Interviewer: The target is a DUF2769 domain-containing protein from Myxococcales, possibly just one domain of it, and the binder is a nanobody.

Target sequence: MAKVEFTLENIKRCQCGSCPVYLSSACAKGKNASIDWSSGKLPPAKVIEGIYCAEAVGKSRCDDLDSTLSCNCPTCPVWEECGLNETHYCIRGAAK

Starting nanobody: EVQLVESGGGLVQAGGSLRLSCVASGITISNRAMAWYRQPPGNERDWVATIRYDSEKYADSVKGRFTVSRDNAKNTLYLQMNSLEPEDTATYYCWDVRTRIWGQGTLVTVSS

A model of the two together, with the target as the first chain:
């Protein structure tokens, strides 16, 4: 199992932004809506919602994620390439 | 060029079964993760199942009823759907996890 790197490429490929769990959270969507993507710079890990499997990010601080909804991790290229085998990292924390 | 072509959809009564097929070209499905999504009418796409070299994973809503499999000689991905419910009505897509490519879809309608 490879470490998930916190990079712009992995953020772009991450499937969390279209995940039912993420979409259920006004908190998570609001945090991401506040990010200035026009600079092309990597945002600070603590302000981003997504790529939760990366150690630098870890679980969401938002408390309105509906963990009963389906997780998109098993469709994600980052998940597959790093050999991950769990889901719902947004609630469980980063991959170990 | 990666191409995925889904087939096998149709109208089926609740409790019935269908097997979907996805023929791949431009990739070799045996060495990568392949997934099934579905999109119910008027809703977002939902993950259904993934087959990887070392494992199969299923969404809770289909676990025990659906089985993902593949035939490497035919480069074909399958989804066996049993005990179908009206809630399973959707367009089903196969998805190559690495390239994030999906096909045109095949419609499954489950009547009560």
């Amino acid at each position: 199992m490879a470490k998930v790197e916190f990079t712009l490429e992995n953020i772009k490929r991450c499937q969390c932004g279209s995940c039912p769990v993420y979409l259920s959270s006004a908190c998570a969507k609001g945090k991401n809506a506040s990010i200035d993507w026009s600079s092309g710079k990597l945002p600070p890990a603590k302000v981003i919602e997504g790529i939760y499997c990366a150690e630098a990010v870890g679980k969401s601080r938002c408390d309105d994620l509906d963990s009963t909804l389906s997780c998109n991790c098993p469709t994600c290229p980052v998940w597959e390439e790093c050999g991950l085998n769990e889901t719902h990292y947004c609630i469980r924390g980063a991959a170990k | 060029e990666v191409q995925l072509v889904e087939s096998g959809g149709g109208l089926v009564q609740a409790g019935g079964s269908l097997r979907l097929s996805c023929v791949a070209s431009g990739i070799t499905i045996s060495n990568r993760a392949m997934a099934w999504y579905r999109q119910p009418p008027g809703n977002e796409r939902d993950w259904v199942a993934t087959i990887r070299y070392d494992s199969e994973k299923y969404a809770d809503s289909v676990k025990g009823r659906f089985t993902v499999s593949r035939d490497n000689a035919k480069n074909t991905l399958y989804l066996q759907m049993n005990s179908l419910e009206p809630e399973d009505t959707a367009t089903y897509y196969c998805w190559d996890v690495r390239t994030r490519i999906w096909g045109q879809g095949t419609l499954v309608t489950v009547s009560s």

Where is the site?

Designer: It spans target loop residues S70 to N72, P74 to C76 and G83 to N85, plus helical R13, Q15, P77, W79 and E80. Numbering is sequential along each chain, without an antibody scheme. All structures and outcomes here are predictions, and real binding may differ.

Interviewer: What does E56L+K57W+R100M do?

Designer: The modelled interface improves, making this the current lead. In CDR2, W57 keeps lysine's hydrogen bond to the target's N85 backbone and its contact with W79, and adds P74. A broad aromatic ring plausibly suits those proline and tryptophan surfaces. In CDR3, M100 lies against target R13 and P77 as arginine did, without putting like charges together. L56 makes no lasting contact, and no mutation can take sole credit.

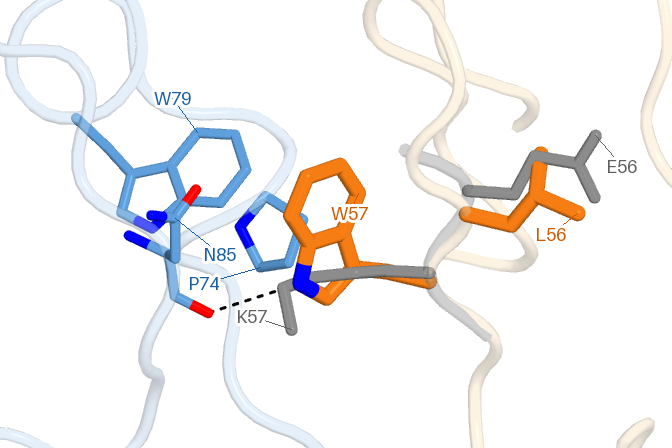
K57W and E56L with target P74, W79 and N85, showing old side chains in gray, new ones in orange and target residues in blue. Throughout, dashed lines are the polar contacts of just the one model drawn; the description keeps to bonds found in a majority of the models.

Interviewer: And adding S55K+A59P in CDR2?

Designer: It comes out ahead in the prediction and becomes the current lead. K55 grazes target N85, which serine did not, while P59, like alanine, only brushes target S70. Binder R98 also settles against target E80. Proline may stiffen the backbone, but these small contact changes explain little.

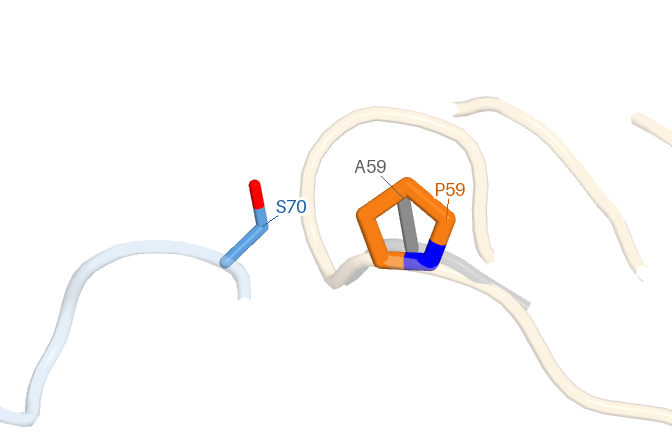
A59P beside target S70.

Interviewer: What about N31S+R32H+Y53G, across CDR1 and CDR2?

Designer: The modelled interface improves, so these mutations carry forward too. S31 now skims target E80, H32 does so as arginine did, and position 53 stays out of steady contact. Elsewhere, binder K55 gains a hydrogen bond to target N85 and binder V97 reaches P77, while W57 and R98 lose some packing. Smaller side chains may let the loops settle differently.

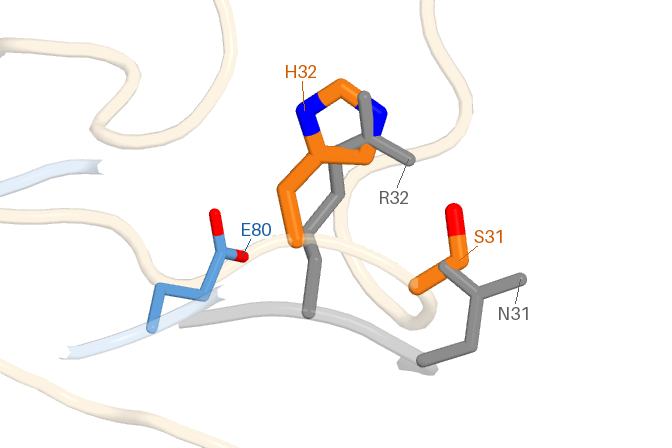
R32H and N31S near target E80.

Interviewer: How does A33K+R52M+V97Y fare?

Designer: It comes out far behind in the prediction, with no reliable placement on the target. In the current lead, CDR1's A33 sits against target E80, and CDR3's V97 nestles among T75, C76, P77 and E80, so larger residues may crowd them. Methionine also lacks the groups with which CDR2's R52 hydrogen-bonds to target N85 and the L84 backbone.

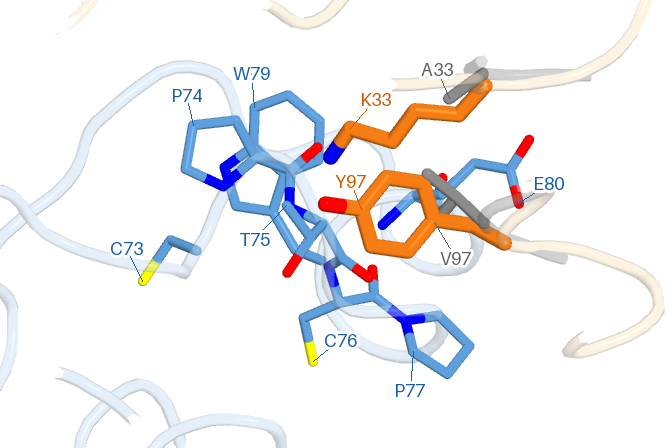
V97Y and A33K overlaid on the current lead's pose, with target P74, T75, C76, P77, W79 and E80.

Interviewer: And A33G+R52I+V97I at the same positions?

Designer: The modelled interface deteriorates sharply, and the pose is again uncertain. Glycine removes the methyl that meets target E80, and isoleucine only modestly enlarges position 97. Bulk therefore seems an incomplete explanation, and losing R52's hydrogen bonds may matter in both variants.

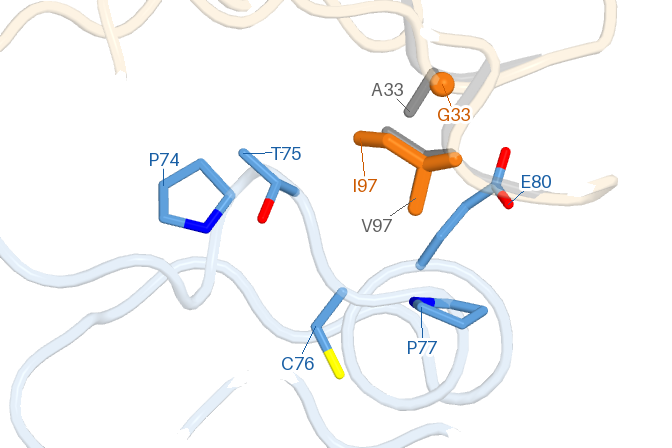
V97I and A33G superimposed on the current lead's pose, with target P74 to P77 and E80.

Interviewer: What comes of K55Y+M100W?

Designer: This pair lands well behind in the prediction. Y55 rests on target N85 without lysine's hydrogen bond. W100 keeps target P77, trades R13 for Q15 and bonds to the T75 backbone. Meanwhile, binder W95 and framework Y37 lose their hydrogen bonds to T75, so the large ring may disturb its neighbors, despite added packing elsewhere.

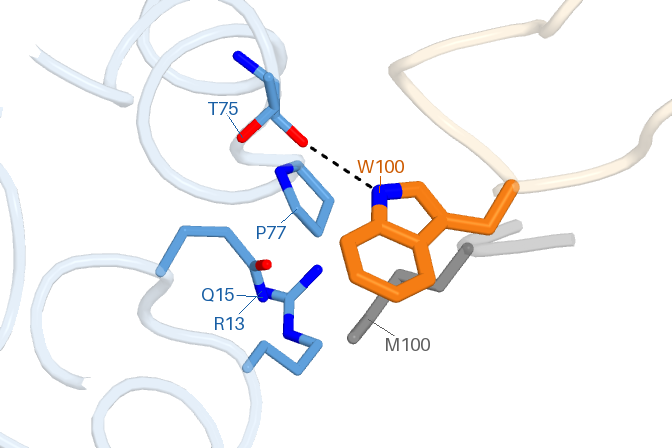
M100W with target R13, Q15, T75 and P77.

Interviewer: What about R52Q+W95L+M100Y?

Designer: The modelled interface deteriorates greatly. Q52 still meets target W79 but drops the bonds to L84 and N85. In CDR3, L95 loses tryptophan's packing and hydrogen bond at target T75. Y100 leaves target R13 and bonds to Q15 and the T75 backbone, which apparently does not compensate.

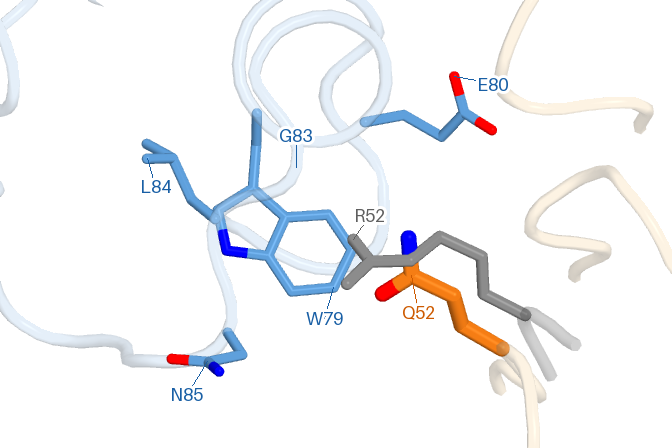
R52Q with target W79, E80, G83, L84 and N85.

Interviewer: And S31T+H32W+W57D?

Designer: It falls far behind in the prediction, without a dependable pose. Binder positions 31 and 32 only skim target E80 in the current lead, whereas W57 covers P74 and W79. Putting a small, charged aspartate against those rings is a likely cost, though the CDR1 mutations may contribute.

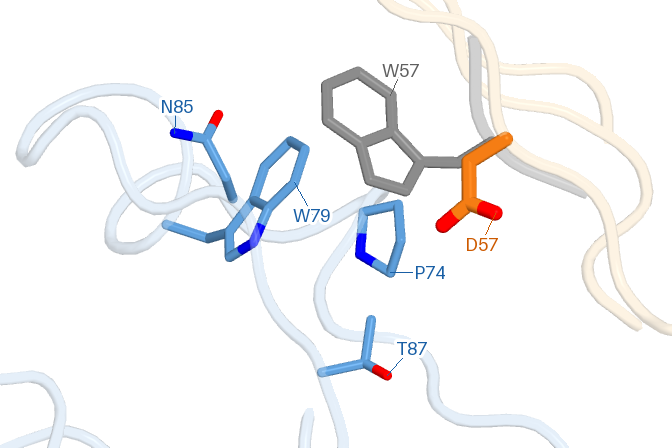
W57D laid over the current lead's pose, with target P74, W79, N85 and T87.

Interviewer: How does T50V+R52N+W95F do?

Designer: The modelled interface deteriorates markedly. In CDR2, V50 still touches target P74 but lacks threonine's hydroxyl and loses the bond to that backbone. The shorter N52 merely grazes target W79 and E80, giving up L84 and N85. F95, with no ring NH to donate, only brushes target T75. Roughly similar shapes seem insufficient without the hydrogen bonds.

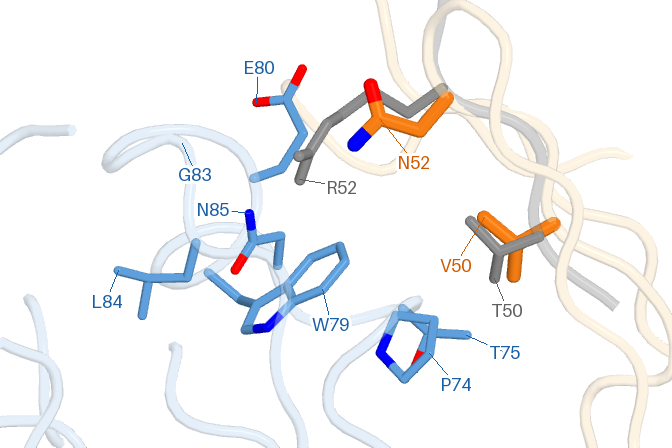
R52N and T50V with target P74, T75, W79, L84 and N85.

Interviewer: What happens with R52H+V97D?

Designer: It comes out a long way behind in the prediction, and its placement is unresolved. Histidine probably cannot span target W79, L84 and N85 as arginine does. Aspartate would put a negative charge beside target E80, where valine offers a nonpolar fit.

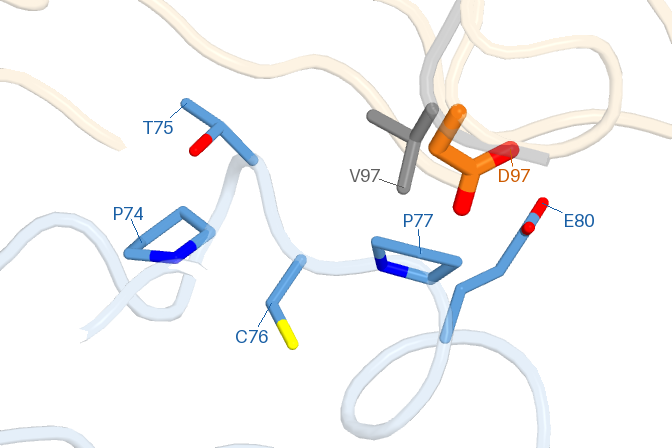
V97D overlaid on the current lead's pose, with target P74 to P77 and E80.

Interviewer: And A35S+T50S+R98S?

Designer: The modelled interface deteriorates severely, leaving no trustworthy pose. Serine cannot reproduce the salt bridge from CDR3's R98 to target E80, a plausible cause. S50 keeps a hydroxyl but sheds a methyl beside target P74, and S35 adds polarity in CDR1, where alanine just brushes target T75.

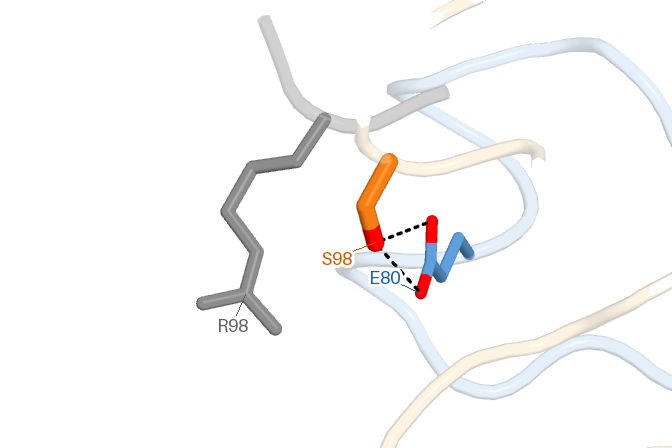
R98S beside target E80.

Interviewer: What does S31D+R52K+W57F give?

Designer: A variant far behind in the prediction. K52 preserves the charge, the contact with target W79 and the bond to the L84 backbone, but loses N85. F57 lies against target P74, W79 and N85 without tryptophan's hydrogen bond, and binder K55 loses its bond too. That leaves N85 stripped of polar partners, probably at a cost. D31 also puts an acid near target E80.

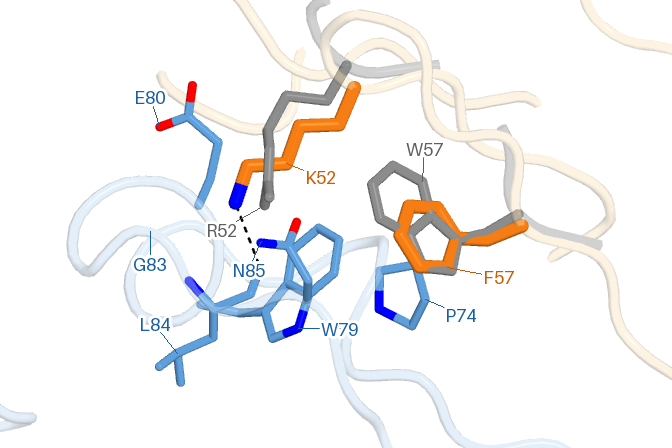
R52K and W57F with target P74, W79, E80, L84 and N85.

Interviewer: And D54S+W57F+P59A, all in CDR2?

Designer: Here the modelled interface deteriorates. F57 meets target W79 and N85 but loses P74 and the N85 backbone bond. Position 54 has no stable contact either way, and A59 skims target S70 as proline did. Binder T50 and R52 gain packing, which may help explain why the setback is smaller than in the previous variant.

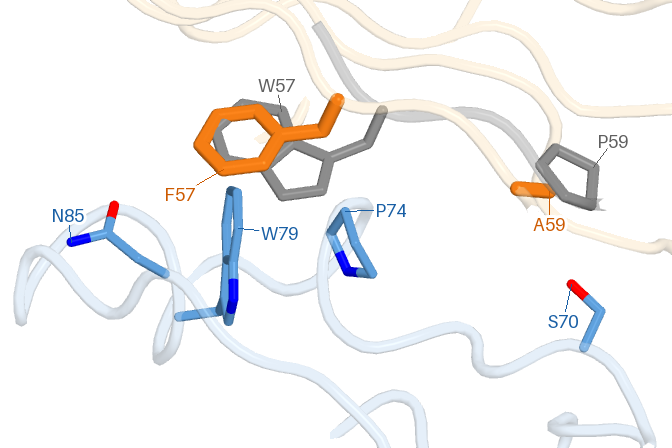
W57F and P59A with target S70, P74, W79 and N85.

Interviewer: How about A35L+T50W+M100Q?

Designer: It trails far behind in the prediction. L35 presses on target T75, and W50 keeps the contacts with P74 while adding W79. Q100 retains target P77 and bonds to the T75 backbone, but leaves R13. However, the binder's framework gives way: Y37 loses T75 and W47 loses P74. The added bulk may displace these existing contacts.

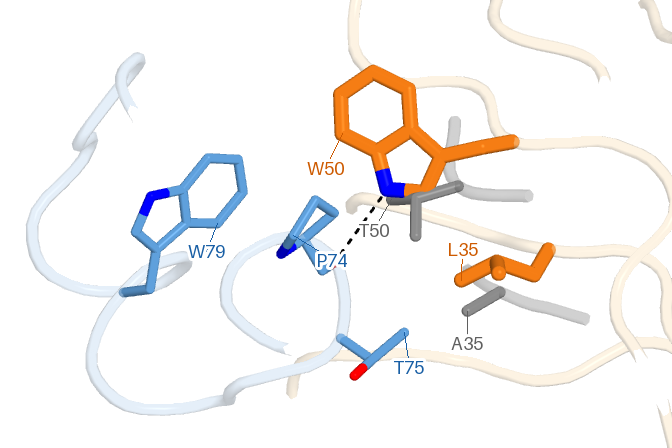
T50W and A35L with target P74, T75 and W79.

Interviewer: What about S31Y+W95F+V97Y?

Designer: The modelled interface deteriorates drastically, with no convincing pose. Phenylalanine cannot make W95's bond to the target's T75 backbone, and tyrosine may overfill valine's niche by C76 and P77. Y31 adds bulk near target E80. Their separate effects are unclear.

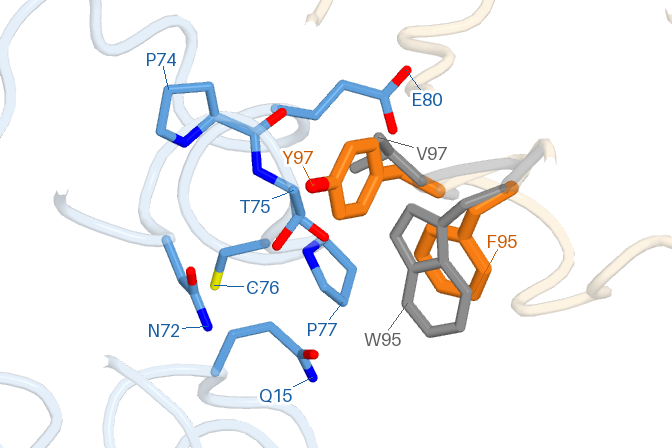
V97Y and W95F superimposed on the current lead's pose, with target Q15, N72, P74 to P77 and E80.

Interviewer: And T50S+R52S?

Designer: These come out far behind in the prediction, and the nanobody has no assured position. Serine offers less surface to target P74 at position 50 and is probably too short at 52 to reach L84 and N85. Being polar seems not to be enough.

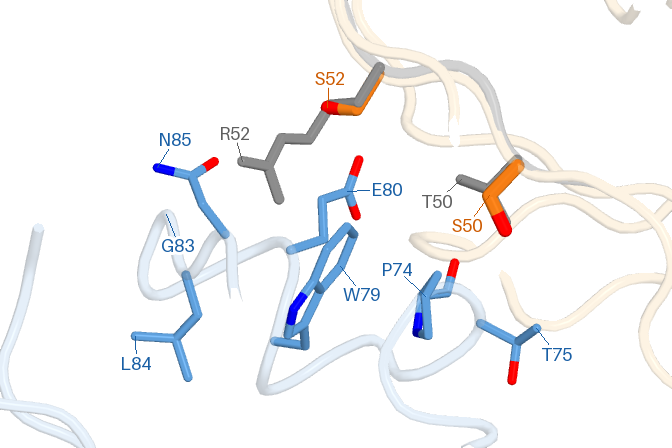
R52S and T50S laid over the current lead's pose, with target P74, T75, W79, L84 and N85.

Interviewer: What does S31N+H32K+W57F do?

Designer: The modelled interface deteriorates substantially. N31 and K32 lose their light touch on target E80, and neighboring binder A33 loses its backbone bond to it. F57 meets target W79 and N85 but gives up P74 and the hydrogen bond. Binder Y37 also leaves target T75, and new contacts with target L23 and E81 suggest a shifted pose.

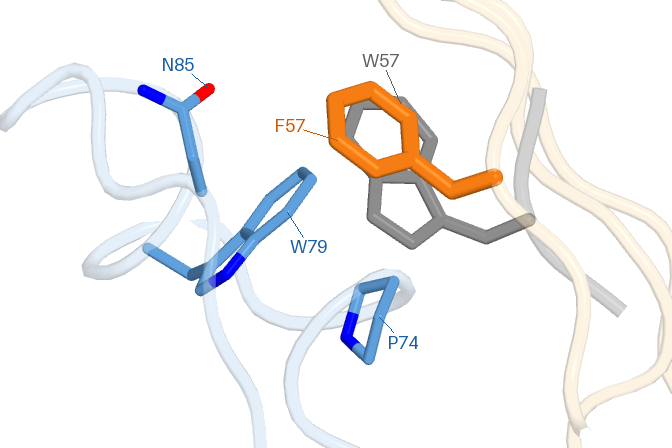
W57F with target P74, W79 and N85.

Interviewer: Which design is best overall?

Designer: The one carrying N31S+R32H+Y53G+S55K+E56L+K57W+A59P+R100M. It comes out far ahead of the start in the prediction, with a confidently modelled interface.

Its sequence: EVQLVESGGGLVQAGGSLRLSCVASGITISSHAMAWYRQPPGNERDWVATIRGDKLWYPDSVKGRFTVSRDNAKNTLYLQMNSLEPEDTATYYCWDVRTMIWGQGTLVTVSS

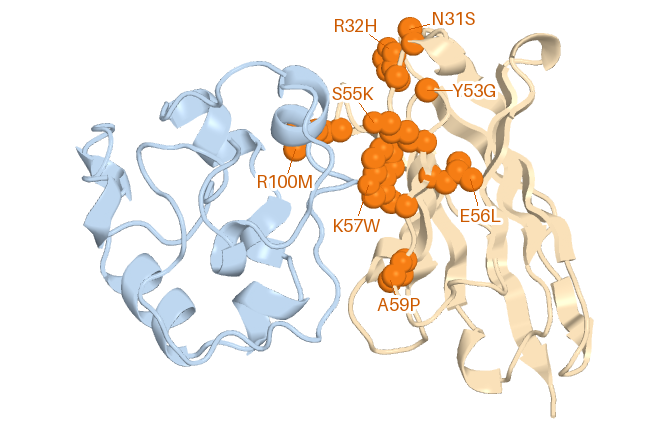
The final complex, with the target pale blue, the binder pale orange and side chains that differ from the start as orange spheres.

Interviewer: So what does this target want from a binder?

Designer: The predictions favor close packing combined with well-placed hydrogen bonds, though no mutation appears alone, so individual roles are inferred. Target P74 and T75 suit the binder's aromatic Y37, W47 and W95, plus the small hydroxyl-bearing T50. The target's W79 and its L84 to N85 loop suit arginine at binder position 52 and tryptophan at 57, with K55 also bonding to N85. Target E80 pairs with the positive charge of binder R98, flanked by compact, nonpolar A33 and V97. Flexible, neutral M100 suits target R13 and P77.

The predictions argue against replacing R52, even with lysine, or giving up the tryptophan hydrogen bonds at 57 and 95. They also disfavor acids near target E80 and extra bulk at binder positions 33, 35, 50 and 97. Aromatic or amide side chains at binder position 100 gain a hydrogen bond to target T75, but they appear only in variants that fall far behind.